Engineer: The target is a NUDIX hydrolase from Dyadobacter: MQTLNADIANLYGGKVRVRVCGICIHERKILLVNHALYGRDGIFWSPPGGGVQPGETAGQGLVREFREETGLQVEVGELLFINEHISPPLHAVELFFEIKCFSGTVATGYDPELSADRQTIRDVRFMSWKEIEAFQPAQRHRILNISGSLAGIFKLNKYITADRHH

The starting minibinder is: MVARFVELIREAKASPEEILELVELNPESKEVWEELSSGPFLDPGERVSLLEYAAGYALWKASGGDDGDDEEVERDFERFVRAVRRRRR

In silico complex, binder last:
Amino acid sequence: MQTLNADIANLYGGKVRVRVCGICIHERKILLVNHALYGRDGIFWSPPGGGVQPGETAGQGLVREFREETGLQVEVGELLFINEHISPPLHAVELFFEIKCFSGTVATGYDPELSADRQTIRDVRFMSWKEIEAFQPAQRHRILNISGSLAGIFKLNKYITADRHH
Amino acid sequence: MVARFVELIREAKASPEEILELVELNPESKEVWEELSSGPFLDPGERVSLLEYAAGYALWKASGGDDGDDEEVERDFERFVRAVRRRRR
């Protein structure tokens, strides 16, 4: 019998995905991207980032993702922590880097592999912790749920694992 | 057939918003979509592809969950998409 979960496992499973993400703090706010059709009630706020492509370093991938998603040019700093997230059939390992500095003006991003009418990024902005707390935990990346504050992001364990089935 | 519905979604150039409404025709598809889209797993192309697949599966279930011929599938698809587009006016 055909089931949705079995099909997703066949199409998207069977690999561990490596993603890079950037923690970009400016004037006590963190830069976040809203994927307005995803998550609970079509809202999901997360730090800019994406998959590392073959042939590029993690740092190169992060610079590319920031330009694509936010329009900013950035200088990548130190690795802060690694977030492993498992929600079968999907498995991702995310490398979180500090953004040392940036230049340019924030603009809502464009995903170059998607046509204009299929873009899902709706909003990019610097958010205060109070603004982040106005959304539900399911509407934002889990590091924003476990850190407790912007400063808390820098105090997270170096390796974090989330497994929805445990 | 889910693959045929996915092809039709792509051929119709349905917007992500329209595709999400098709996903909601099937509670299982909606639940899976919300769960998996709450995490940063897929690259942007894979996210769109997963949304299309979830909608194709929902259309297949809403059409009775069997393998109709191509004309029946196309008729069902057009019926569902027309209804979605009418509601968005």

All structures and binding effects here are computed, not measured.

How does p.Leu42Asp alter the interaction? Binder Leu42 sits in a loop, against target Tyr12 and Leu90.

Analyst: The predicted interaction is greatly diminished, and no reliable pose emerges. A charged group probably suits this hydrophobic patch poorly. The starting design remains the baseline.

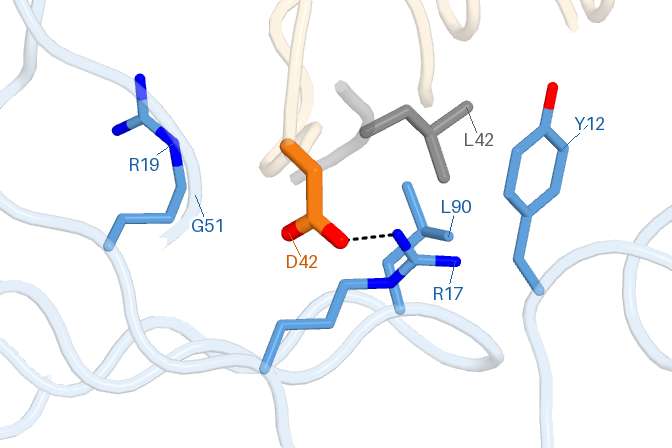
The p.Leu42Asp edit, with the old side chain gray, the new one orange, and target residues including Tyr12 and Leu90 blue. Dashes in these pictures mark polar contacts in a single prediction; the text goes by what most predictions agree on, which may be fewer bonds.

Engineer: Does p.Leu42Val+p.Tyr53Asn sacrifice binding strength? Besides that loop leucine, it replaces the binder's helix 4 tyrosine, which hydrogen-bonds to target Gln2 and Asp7 and rests on Leu4, Asp7 and Leu11.

Analyst: Yes, much predicted strength is sacrificed, and the binder's placement becomes uncertain. Both edits remove nonpolar surface, a plausible cause, but their effects cannot be separated.

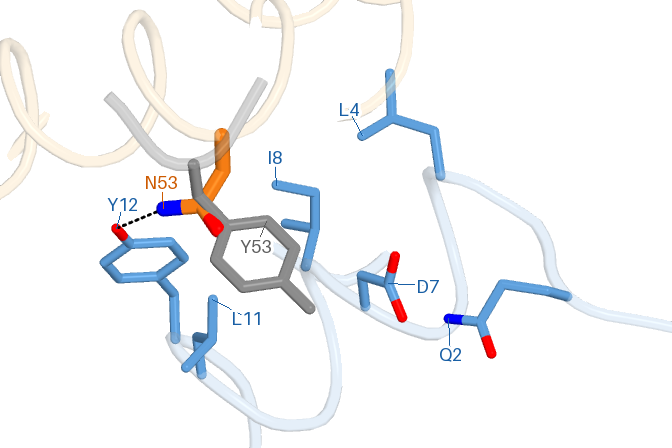
The p.Tyr53Asn edit with target Gln2, Leu4, Asp7 and Leu11.

Engineer: Does p.Gly39Asn reduce affinity? This binder loop glycine only grazes target His85.

Analyst: Yes, predicted affinity falls sharply, with no dependable pose. The loop may need glycine's small size or backbone freedom.

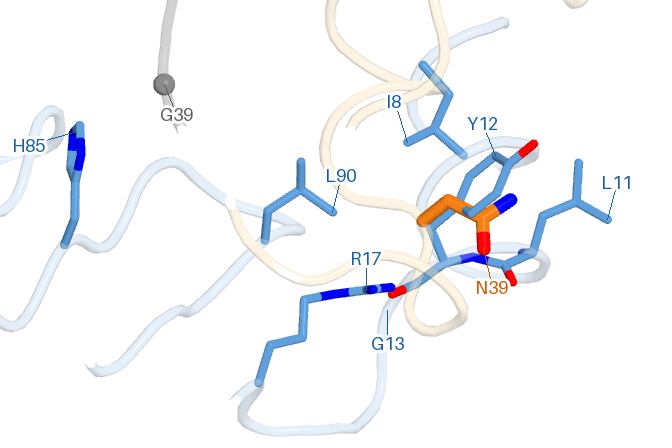
The p.Gly39Asn edit laid onto the baseline pose, with target His85 and Leu90.

Engineer: What does p.Glu46Val do to the interaction? In binder helix 4, Glu46 leans on target Tyr12 and forms salt bridges with Lys15 and Arg17.

Analyst: The modelled interaction is much weaker, and the complex is unresolved. Valine cannot pair with those positive charges and is less suited to a helix, either of which could matter.

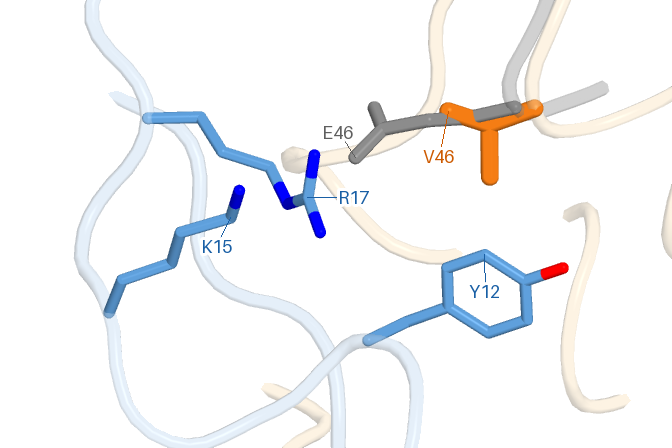
The p.Glu46Val edit laid onto the baseline pose, with target Tyr12, Lys15 and Arg17.

Engineer: Does p.Ser29Trp cost binding strength? Ser29, in binder helix 3, just brushes target Leu4.

Analyst: Yes, the predicted cost is large, and no trustworthy pose remains. There may be too little room for tryptophan's bulky rings.

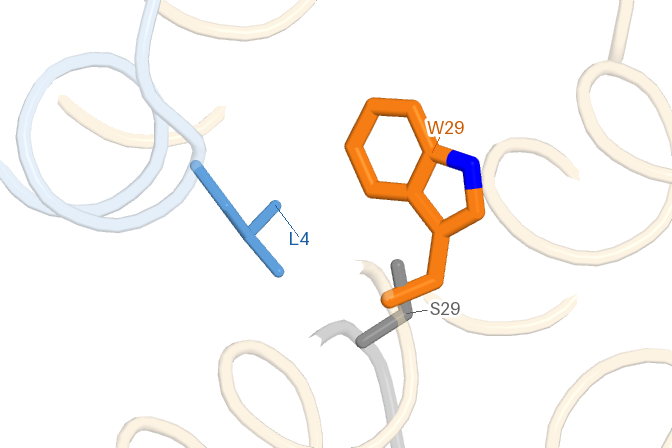
The p.Ser29Trp edit laid onto the baseline pose, with target Leu4.

Engineer: Does p.Ala14Asn lower affinity? This binder loop alanine hydrogen-bonds through its backbone to target Arg118.

Analyst: Yes, computed affinity drops steeply, and the binder has no clear placement. Asparagine could make the same backbone bond, so the contacts don't explain the loss.

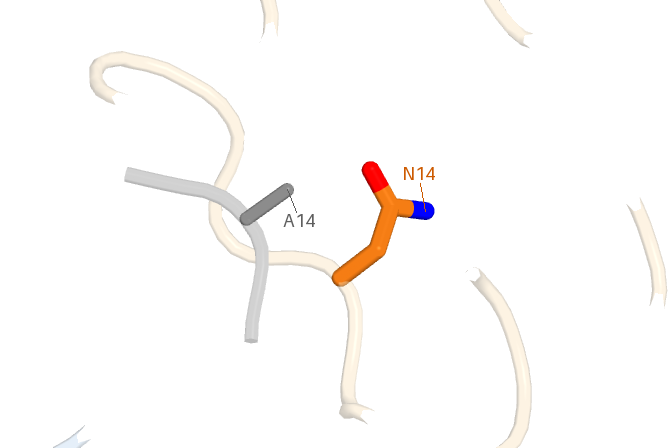
The p.Ala14Asn edit laid onto the baseline pose, with no target residue close enough to draw.

Engineer: How does p.Leu50Tyr change the interaction? Leu50, in binder helix 4, lies against target Ile8 and Tyr12, and its backbone hydrogen-bonds to the latter.

Analyst: The predicted interaction is diminished, and the pose is uncertain. A larger, rigid ring with a polar tip may fit poorly where leucine nestles.

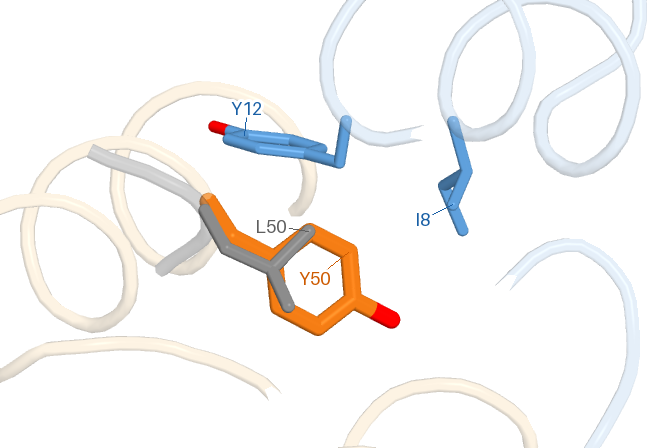
The p.Leu50Tyr edit with target Ile8 and Tyr12.

Engineer: Does p.Val32Ile+p.Glu35Arg sacrifice strength? In binder helix 3, Val32 touches target Leu4, while Glu35 contacts target Arg164 and forms a salt bridge with it.

Analyst: No, predicted strength is roughly preserved. The isoleucine reaches target Leu4 and Ile8, and binder Glu28 also meets target Leu4. The arginine still touches target Arg164 and hydrogen-bonds to Ser87 and the Pro88 backbone. These gains may offset the lost salt bridge. The baseline stays unchanged.

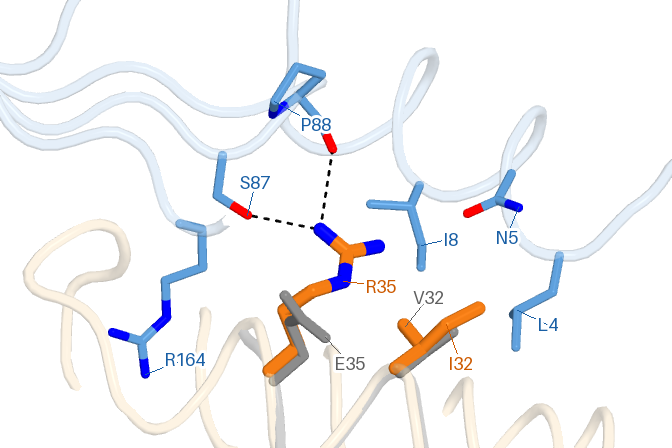
The p.Val32Ile+p.Glu35Arg edits with target Leu4, Ile8, Ser87, Pro88 and Arg164.

Engineer: Does p.Ser15Tyr reduce affinity? This binder loop serine lightly touches target Asp117.

Analyst: Yes, expected affinity decreases greatly, with no reliable pose. So faint a contact explains little, though serine may help start binder helix 2, a job tyrosine does poorly.

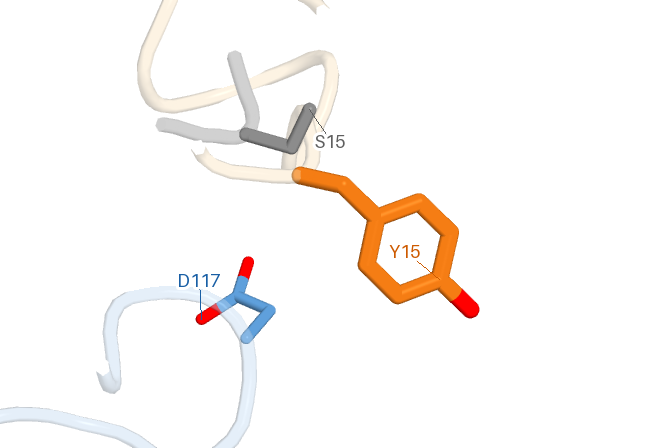
The p.Ser15Tyr edit laid onto the baseline pose, with target Asp117.

Engineer: How does p.Glu46Phe+p.Ser49Asn alter the interaction? In binder helix 4, the glutamate pairs with target Lys15 and Arg17 and touches Tyr12, to which the serine hydrogen-bonds.

Analyst: The predicted interaction is severely diminished, leaving the placement unclear. As with valine, losing the negative charge is a likely cause, although the serine edit may contribute.

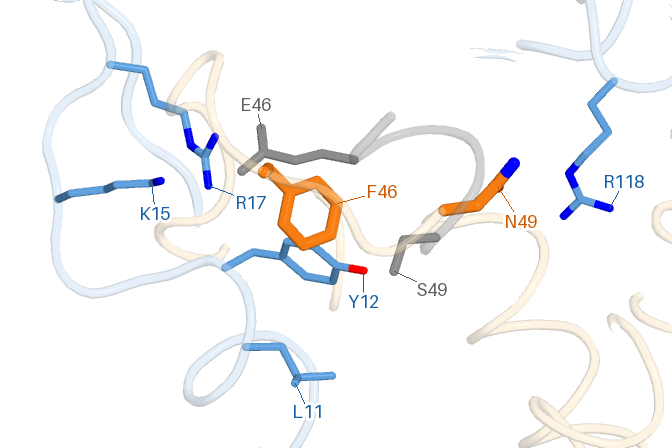
The p.Glu46Phe+p.Ser49Asn edits laid onto the baseline pose, with target Tyr12, Lys15 and Arg17.

Engineer: Does p.Leu42Met give up strength? This is again the binder loop leucine against target Tyr12 and Leu90.

Analyst: No, predicted strength improves, and this design becomes the baseline. Methionine keeps both contacts. Binder Asp43 gains a hydrogen bond to the target's Gly51 backbone, and binder Ser49 adds packing and a backbone hydrogen bond with target Tyr12, which binder Glu46 stops touching. Methionine is nonpolar, unlike aspartate, and longer and more flexible than valine, so it may let its neighbours settle while covering the patch.

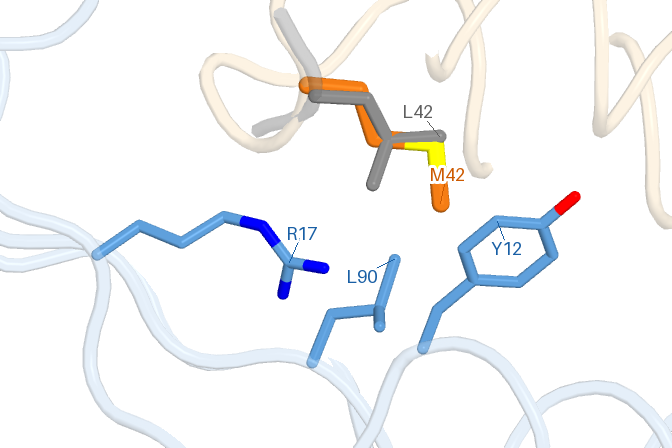
The p.Leu42Met edit with target Tyr12, Arg17 and Leu90.

Engineer: Does p.Gly39Ser reduce affinity? In this baseline, the binder's loop glycine has no consistent target contact.

Analyst: Yes, predicted affinity falls greatly. The serine touches and hydrogen-bonds to target His85, and the binder's Pro40 backbone bonds to target Arg19. However, binder Phe41 loses its packing with target His91, as does binder Ser49 with target Tyr12. Together with the asparagine result, this suggests that the loop shape glycine allows matters more than added bonds.

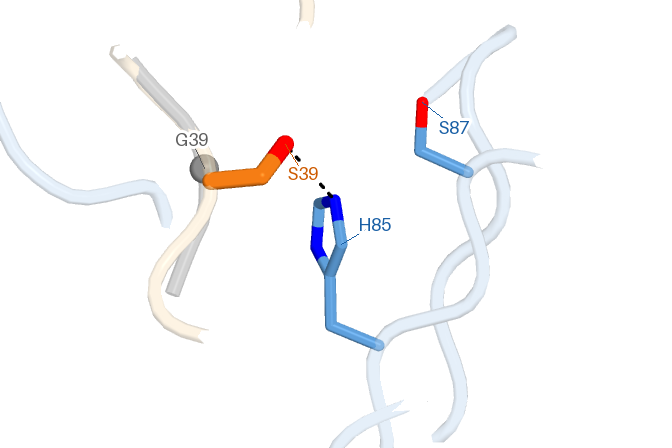
The p.Gly39Ser edit with target His85 and Ser87.

Engineer: How does p.Glu35Arg affect the interaction as a single edit? This binder helix 3 glutamate now hydrogen-bonds to target Ser87.

Analyst: The predicted interaction is enhanced, and the edit joins the baseline. Arginine hydrogen-bonds to target Asn5 and the Pro88 backbone, probably helped by its reach and multiple donors. Binder Leu36 gains contact with target Ser87, and binder Pro40 with target Phe44 and His141, while some contacts with target Leu37 and Thr120 disappear. The earlier neutral design had Ile32 and Leu42 in the binder, and either could explain the difference.

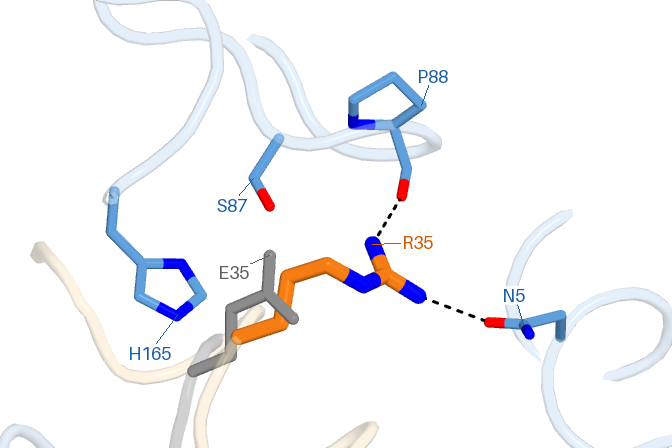
The p.Glu35Arg edit with target Asn5, Ser87 and Pro88.

Engineer: Does p.Leu20Ile+p.Ser49Pro sacrifice strength? Leu20, in binder helix 2, skims target Ala36. Binder Ser49 rests on target Tyr12, hydrogen-bonding through both side chain and backbone.

Analyst: Yes, predicted strength is sacrificed, so neither edit stays. Isoleucine meets target Leu37, but proline loses the hydrogen bonds and only grazes target Tyr12 and Arg118. Binder Arg10 also nears the like-charged target Arg118. The lost bonds plausibly outweigh gains elsewhere, though neither edit is isolated.

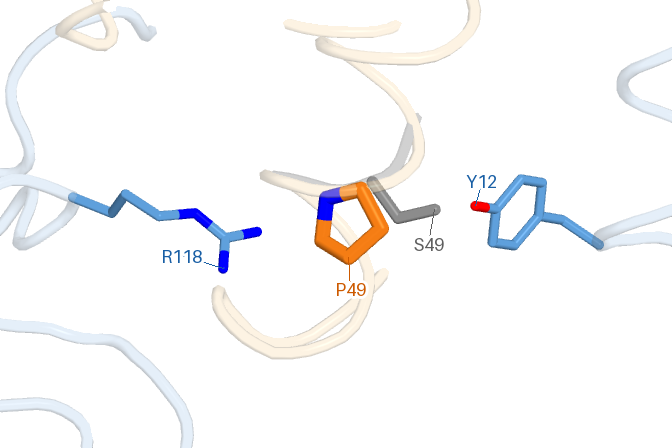
The p.Ser49Pro edit with target Tyr12 and Arg118.

Engineer: Does p.Arg47Met+p.Val48Leu lower affinity? In binder helix 4, the arginine lies against target Leu37 and Tyr38, and the valine against target Leu37 and Leu114.

Analyst: No, predicted affinity increases, and both edits enter the baseline. Methionine keeps the arginine's partners, while leucine touches target Leu37 and Arg118. Uncharged, hydrophobic side chains may suit this surface better, but the credit belongs to the pair.

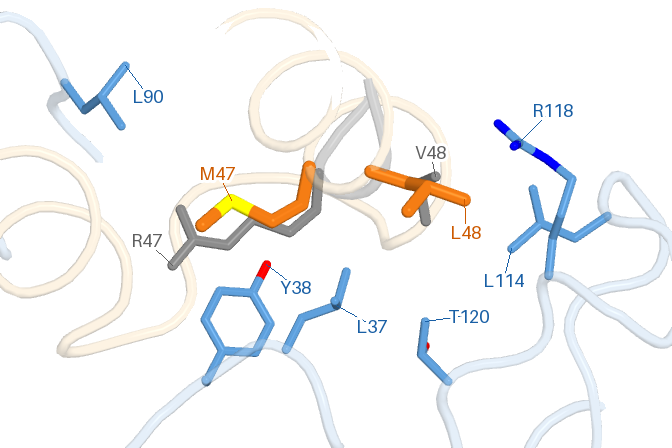
The p.Arg47Met+p.Val48Leu edits with target Leu37, Tyr38, Leu114 and Arg118.

Engineer: How does p.Lys13Arg alter the interaction? This binder loop lysine makes only glancing contact with target Asp117.

Analyst: It leaves the predicted interaction essentially unaltered, so the baseline stands. Arginine forms a salt bridge with target Asp117, while binder Trp33 loses contact with target Leu37. A bridge at the rim may add little because water competes for both charges.

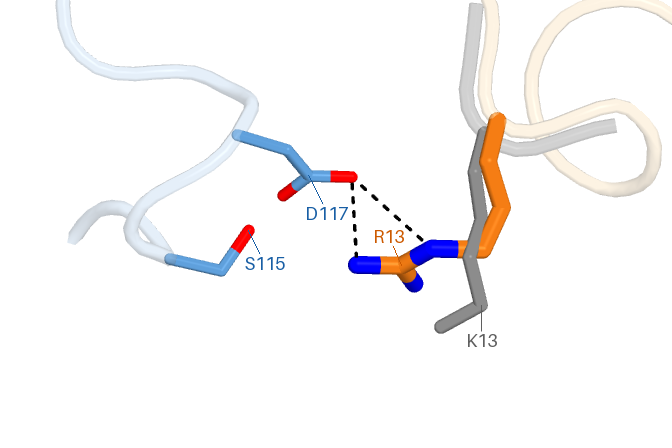
The p.Lys13Arg edit with target Ser115 and Asp117.

Engineer: Which design is best overall?

Analyst: The one carrying p.Glu35Arg+p.Leu42Met+p.Arg47Met+p.Val48Leu is predicted to bind far better than the start, with a confidently modelled interface. Its sequence is: MVARFVELIREAKASPEEILELVELNPESKEVWERLSSGPFMDPGEMLSLLEYAAGYALWKASGGDDGDDEEVERDFERFVRAVRRRRR

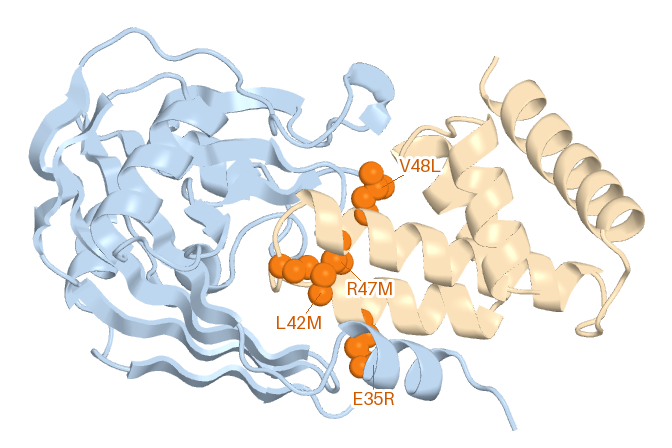
The final complex, with the target pale blue, the binder pale orange and side chains that differ from the start as orange spheres.

Engineer: What does this target want from a binder?

Analyst: The predictions favor nonpolar cover over several patches. Binder Val32, Leu36, Leu50, Tyr53 and Tyr57 cover the target helix bearing Leu4, Ile8 and Tyr12. Binder Phe41 and Met42 meet the area around target Leu90, while binder Met47 and Leu48 cover target Leu37.

They also favor well-placed polar groups: an acid at binder position 46 for target Arg17, serine at binder position 49 for target Tyr12, and, alongside binder Met42, arginine at position 35 for target Asn5 and the Pro88 backbone.

They favor keeping glycine at binder position 39 and alanine at 14, and avoiding aspartate at 42, hydrophobic replacements at 46, bulky aromatics at 15, 29 and 50, and probably proline at 49. Small residues with little target contact can still matter greatly, and an added hydrogen bond or salt bridge does not guarantee better predicted binding.